# Tuning a helical minibinder against a TetR/AcrR regulator

The target was a TetR/AcrR family transcriptional regulator from Sphingomonadaceae: MLVEKGLAASTIDCIAMRAGVAKGTFYHYFHDRAAMLEALRKRYSQHFADSVQAEMNVCDADDWQAQLDGWIAAVVREYGVSYALHDVIFHDPSVCHRNAMSEEAIVQNLAALLERGKSAGTWEIEDPLETAVCMFHGLHGLVDEAIVSGADPVRVAPRLSRLFANMLRAP

The starting binder had 66 residues: MSIIQRVYRLLWSYFDLVNDPASDPADIAEVGRRLGEAIEQAKREAPPGLQWAVEDAEMTYRQLSR

Folding the sequences together gives this model.
Amino acid sequence: MLVEKGLAASTIDCIAMRAGVAKGTFYHYFHDRAAMLEALRKRYSQHFADSVQAEMNVCDADDWQAQLDGWIAAVVREYGVSYALHDVIFHDPSVCHRNAMSEEAIVQNLAALLERGKSAGTWEIEDPLETAVCMFHGLHGLVDEAIVSGADPVRVAPRLSRLFANMLRAP
Amino acid sequence: MSIIQRVYRLLWSYFDLVNDPASDPADIAEVGRRLGEAIEQAKREAPPGLQWAVEDAEMTYRQLSR
């Protein structure tokens, strides 16, 4: 989703191949490549979410703020290590990037934390899942800005902690 | 371009060549050679957190080269 916009070039290539190549060759080429890419995306996403959950799990179970800070630090660190791989697996012009981020494991992990903090009275949140989606996209954007500018993306985490704390503060 | 990006770009090229019956065997051999070299370089140079992706690329490369 966050890699490339517009019509994928390989969609046009597939149309041209379908017109000029044997049906069996076209079908094998297109579907096998897409299946391989999808499997890689799933493994990347699961590895990412597992690493972040492990960081949250070392915090005290009732320390909602420490767990949020842990989630932020882990996501920033993991994306900072893996953005080159992320760009390759999500930067394929053959795939239209419209994802429901609410379905991603890493967003679900954050939403669950926000729900627990809401239920405990620590945070005032109307919709934890929607809030988690916004937080993830905001984080992703600030880390991307750091990467593009040559800054150390790890330095973004304290800024995100302050921004998100303000977002979660009761009116 | 990072080494992990080079590995996966070469892997996609190799995949396309191997699975297209019109491909020139010389092109398949050359891209396969470059992919093998990039994988070995990535084993040495890619961050520990990305070694799983290097291993995935190597397994795919071996399957395609059969």

The site combined a target loop around F26 to D32 with helical stretches from R33 to H47 and V81 to I89. Binder helix 1 lay against target M36, L37, L40, A84, L85 and V88, while helix 3 reached R43, Y44, H47 and V81. Binder D16 and D56 formed salt bridges with target R33 and R43, respectively.

All structures and binding outcomes here are computed predictions, not assay results. Each mutant was built from, and compared with, the best binder so far, called the working design.

## The aromatic side chains

The first mutant, Y8→Q/F15→M in helix 1, was expected to reduce affinity. Binder Y8 had rested on target L40 and L85, and F15 on target D32, R33 and M36. No reliable pose emerged for the mutant. Flexible chains may have replaced these broad rings poorly, though either mutation could have been responsible.

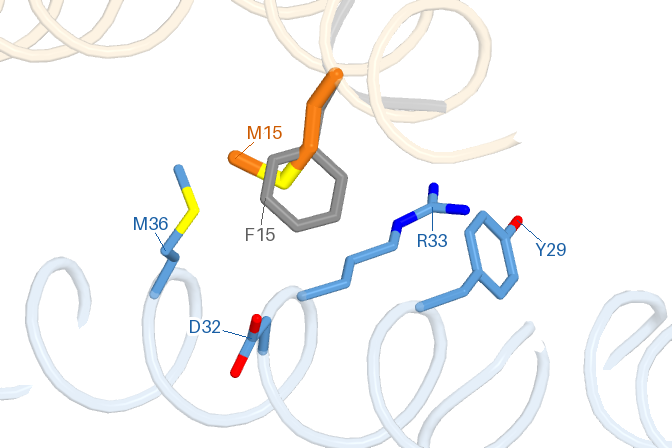
F15→M overlaid on the earlier pose, with the old side chain gray, the new one orange, and target Y29, D32, R33 and M36 blue. Dashes in these pictures mark polar contacts in a single prediction; a bond that most other predictions lack is treated as absent in the text.

With W52→Y in helix 3, computed binding went up. Tryptophan had touched target L40, R43, Y44, H47 and L85, whereas tyrosine kept R43 and H47. The smaller ring may have fitted more easily, but the contacts alone did not explain the gain. Y52 entered the working design.

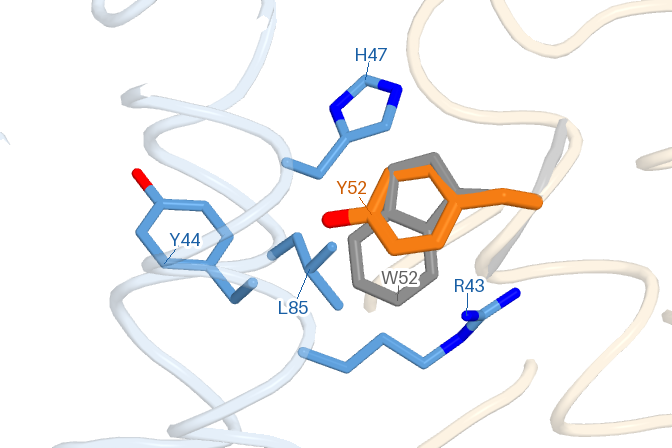
W52→Y near target R43, Y44, H47 and L85, with the old binder overlaid on the new pose.

F15→K/L50→H was computed to be strongly unfavorable. Binder F15 had covered target M36 and its neighbors, while L50 in helix 3 lay on target S82 and L85. The mutant could not be placed reliably, plausibly because polar groups are costly to bury against such greasy surfaces.

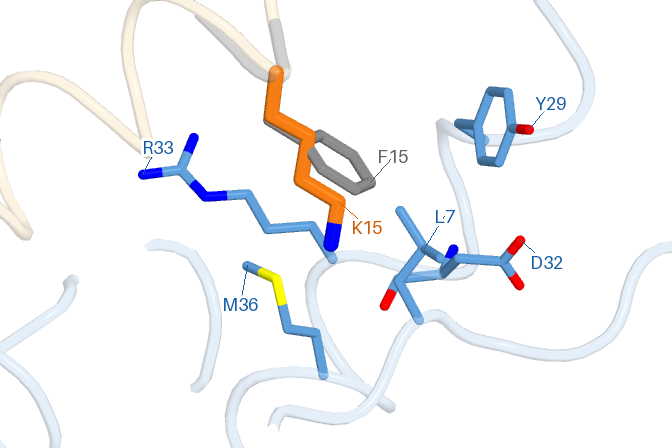
F15→K overlaid on the earlier pose, near target Y29, D32, R33 and M36.

## Along helix 1 and its surroundings

Q5→H was expected to reduce affinity. Glutamine had touched target A84, and histidine reached V88 as well, but the pose shifted and binder I4 lost target A84. Making room for the ring may have disturbed neighboring packing.

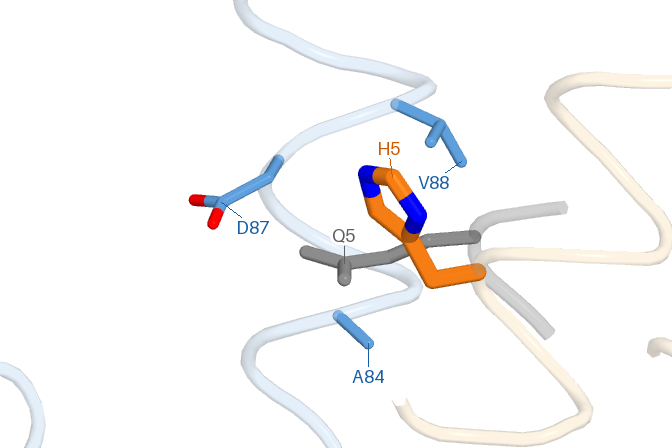
Q5→H beside target A84, D87 and V88.

W12→I/N19→H was expected to enhance affinity. Binder position 12 gave up target R33 and M36 but kept L37, and position 19 made no lasting contact either way. Elsewhere, binder Y8 gained target I89 and binder A53 lost target L85. A compact hydrophobe may have let helix 1 settle better, although neither mutation was tested alone. Both were carried forward.

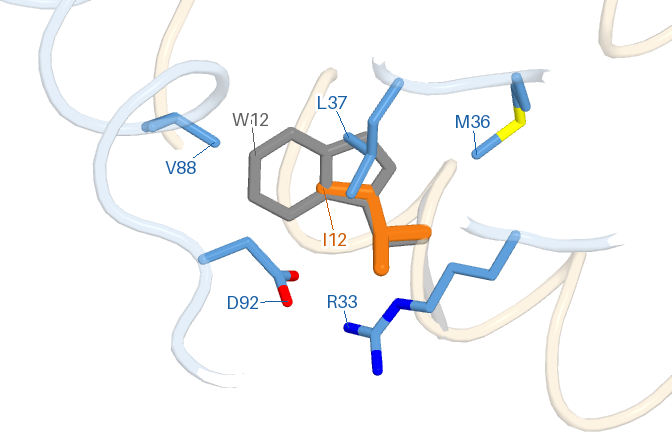
W12→I near target R33, M36 and L37, with the old binder overlaid on the new pose.

With I12→L/G49→W, computed binding went down. Leucine touched target R33 as well as L37. In helix 3, where glycine had grazed target H47, tryptophan met target E78, V81 and S82. However, binder L50 lost target S82 and binder Y52 lost target Y44, suggesting that new packing displaced old.

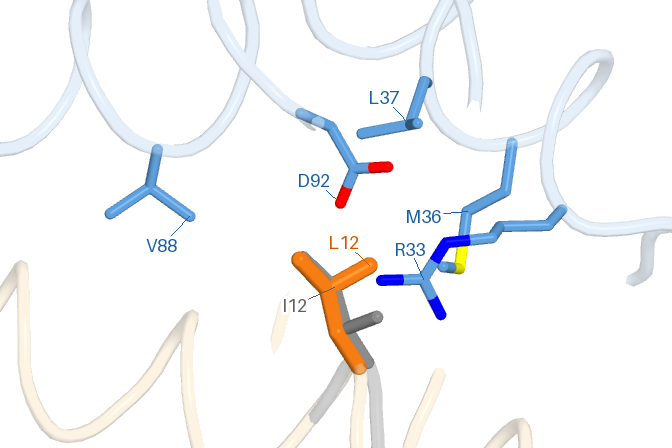
I12→L among target R33, M36, L37 and V88.

I12→V/D16→S sent computed binding sharply down, leaving no trustworthy pose. Valine shortened the side chain that had met target L37, and serine removed the charge paired with target R33. Either loss could have loosened helix 1.

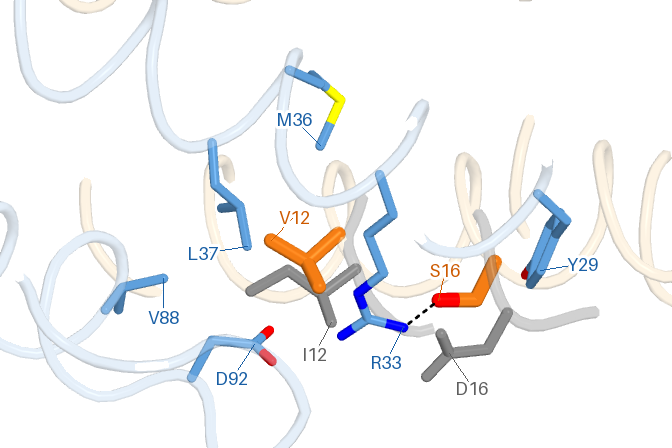
I12→V/D16→S near target Y29, R33, M36 and L37.

V31→T in helix 2 left computed binding essentially unchanged and was not kept. Neither of these similarly shaped residues steadily touched the target, which probably explains the tolerance.

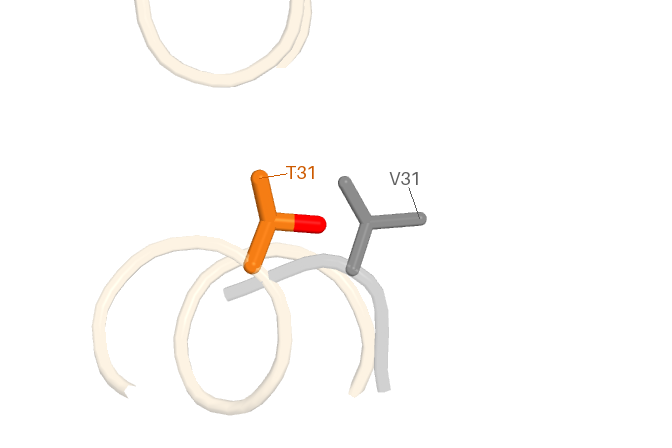
V31→T, with no target residue close enough to show.

I4→L/I12→A was expected to reduce affinity greatly. The two isoleucines had contacted target L85 and L37, respectively, and the mutant had no dependable pose. Alanine was perhaps too short to reach L37, though reshaping binder position 4 may also have mattered.

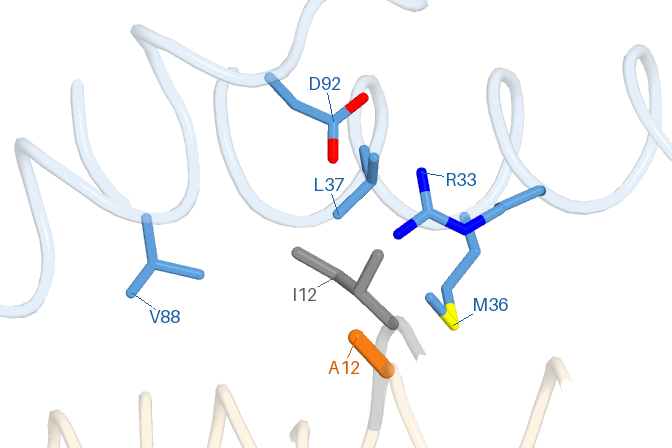
I12→A near target R33, M36, L37 and V88.

Q5→I/R9→I was computed to be highly unfavorable. Binder position 5 kept target A84 but lost V88, and position 9, previously settled against V88, now only brushed it. Binder T60 gained target M36. Long polar side chains have hydrocarbon stems, which may have reached V88 better than isoleucine could.

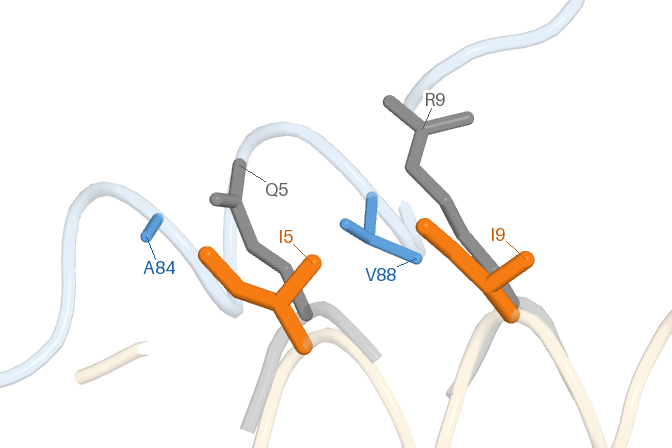
Q5→I/R9→I beside target A84 and V88.

## The helix 3 face

For I4→V/L50→F, computed binding fell steeply. Binder position 4 still touched target L85, and phenylalanine added L85 to leucine's contacts with target V81 and S82. These contacts offered no clear explanation, although side-chain shape may have mattered.

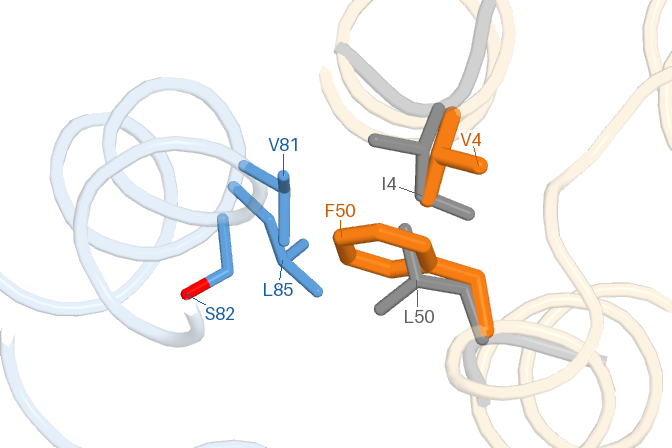
I4→V/L50→F near target V81, S82 and L85, with the old binder overlaid on the new pose.

T60→S was expected to reduce affinity substantially. Threonine had only skimmed target Y27 and M36, serine held no steady contact, and the pose shifted. Since just a methyl group was removed, nonpolar bulk here probably helped seat helix 3.

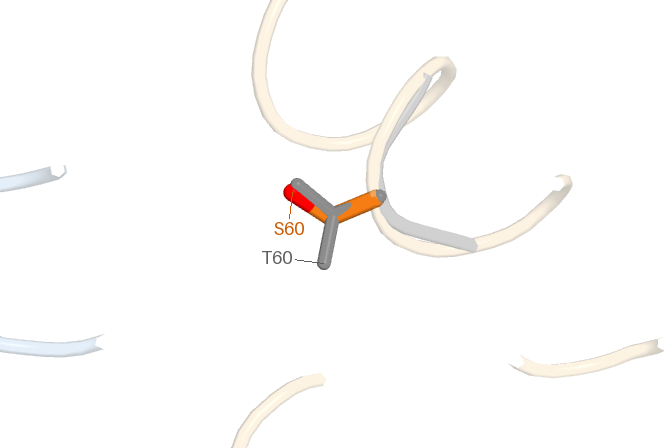
T60→S, with the old binder overlaid on the new pose and no target residue close enough to show.

Y52→M/Q63→N was computed to be very unfavorable. Binder position 52 lost target R43, Y44 and H47. Position 63, formerly at the fringe of target Y27 and H28, landed on A84 and L85 in a different pose. The ring at 52 may have helped orient the binder.

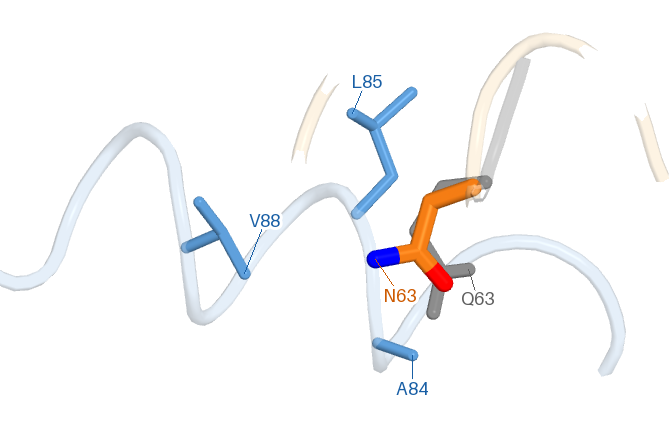
Q63→N near target A84, L85 and V88, with the old binder overlaid on the new pose.

A53→E/Q63→I lowered computed binding. Both positions had made only glancing contacts; now glutamate met target Y44 and L85, and isoleucine met target Y27 and Y29. As the pose shifted, binder H19 hydrogen-bonded to the backbone of target F30, and binder Y52 lost target Y44. Placing a charge against hydrophobic residues may have outweighed the additions.

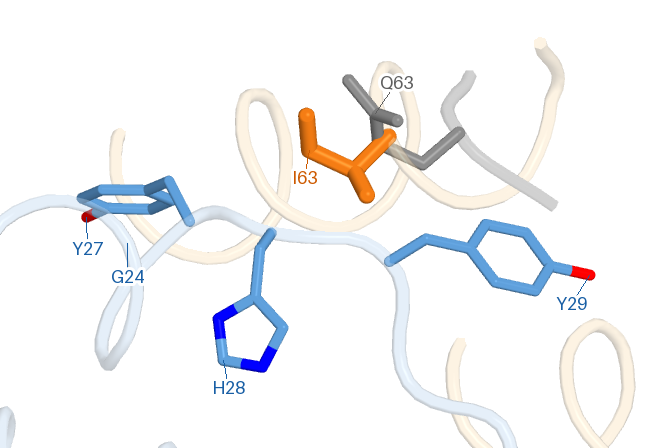
Q63→I beside target G24, Y27, H28 and Y29.

With I12→V/Y52→S, computed binding dropped far below that of the working design, and no reliable pose remained. The mutations trimmed side chains facing target L37 and the R43, Y44 and H47 patch, probably weakening the hold of both helices.

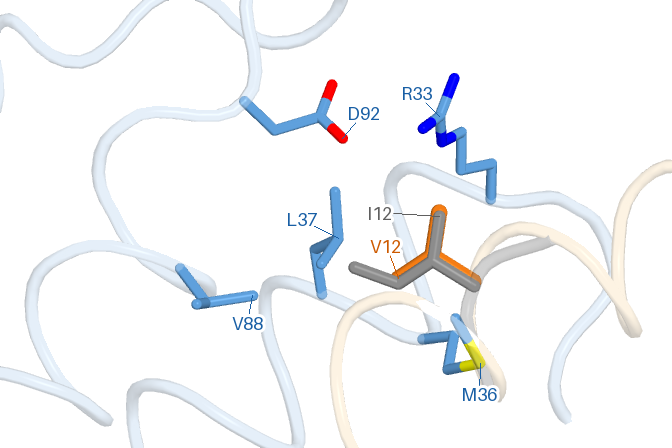
I12→V overlaid on the earlier pose, near target R33, M36 and L37.

## The rim and the target loop

S2→R/G49→A was computed to be roughly neutral and was not adopted. Near the binder's N terminus, arginine rested on target A84, which serine had only grazed. Alanine brushed target E78 and V81 in addition to H47. Such peripheral contacts apparently added little.

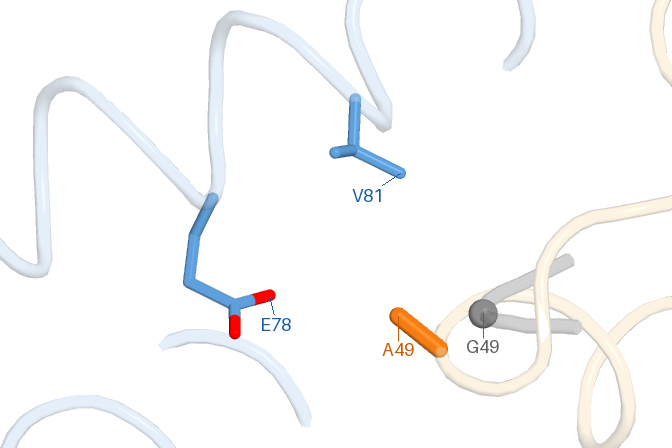
G49→A beside target E78 and V81.

F15→W/L50→E was expected to reduce affinity by a wide margin. Tryptophan kept phenylalanine's partners, added target H31 and hydrogen-bonded to the backbone of target F30. Glutamate, however, scarcely reached target V81 and S82, where leucine had packed. Losing that hydrophobe may have dominated, but the larger ring could also have carried a cost.

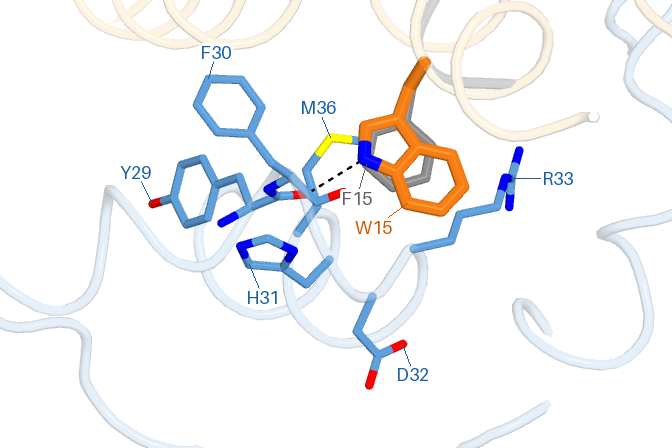
F15→W near target F30, H31, D32, R33 and M36, with the old binder overlaid on the new pose.

I12→V/R66→Q brought a large fall in computed binding. Valine lost target L37 and only skirted R33, M36 and D92, while the binder's last residue lost a faint contact with target H28. Every mutant containing V12 fared much worse, suggesting that valine was too short, although it was never tested alone.

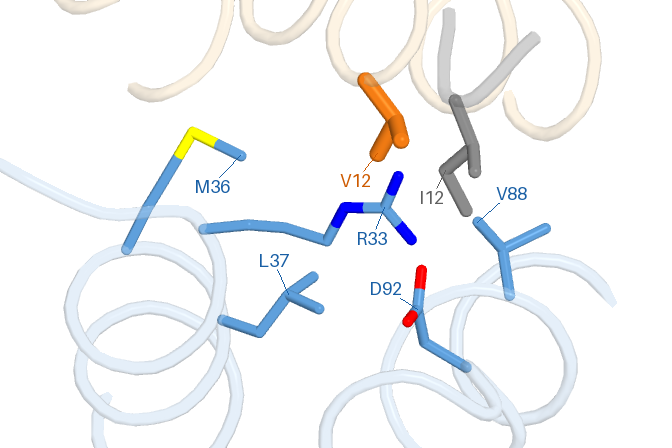
I12→V among target R33, M36, L37 and D92.

M59→A/T60→I in helix 3 was computed to be favorable. Binder position 59 exchanged target K23 and Y27 for H28. Where threonine had made only light contact, isoleucine nestled against target F26, H28, F30 and M36. Binder Q63 also gained target Y29, while binder Y52 lost target Y44. Together with the serine result, this suggested a preference for hydrophobic bulk at 60, though A59 may have contributed. Both mutations were kept.

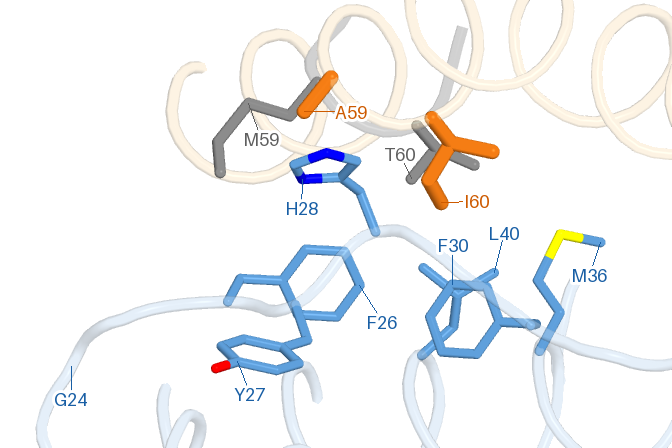
M59→A/T60→I among target F26, Y27, H28, F30 and M36.

## What this target wants

The best design combined W12→I/N19→H/W52→Y/M59→A/T60→I, with a confidently modelled interface and computed binding far above the start.

Its sequence was: MSIIQRVYRLLISYFDLVHDPASDPADIAEVGRRLGEAIEQAKREAPPGLQYAVEDAEAIYRQLSR

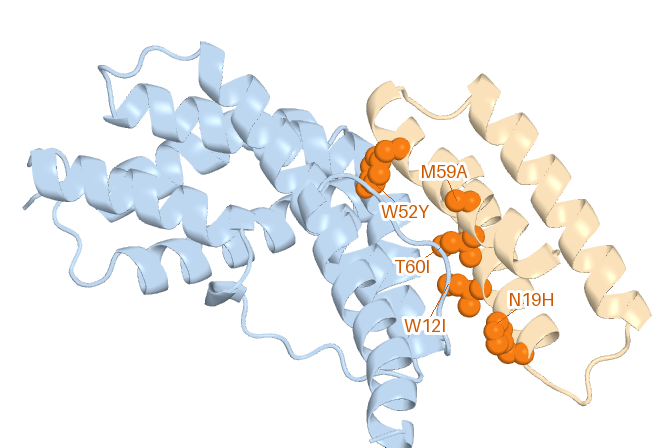
The final complex, with the target pale blue, the binder pale orange and the mutated side chains as orange spheres.

On binder helix 1, the predictions favored a hydrophobic face: I4 and Y8 against the region around target L85, isoleucine at 12 against target L37, and F15 over target M36. Binder Q5 and R9 supplied long side chains that reached target V88.

On helix 3, they favored leucine at 50 beside target V81, tyrosine at 52 against target R43 and H47, and a small A59 paired with I60, which met target F26, F30 and M36. Acidic binder residues D16 and D56 retained their salt bridges with target R33 and R43, though neither was probed alone.

The predictions argued against shrinking position 12 below isoleucine, putting serine at 60, removing the rings at 8, 15 or 52, and placing charges at 50 or 53. Most of those warnings came from paired mutations, so individual blame remained uncertain. Several mutants gained contacts while computed binding fell, suggesting that this surface rewarded well-fitted side chains more than added bulk.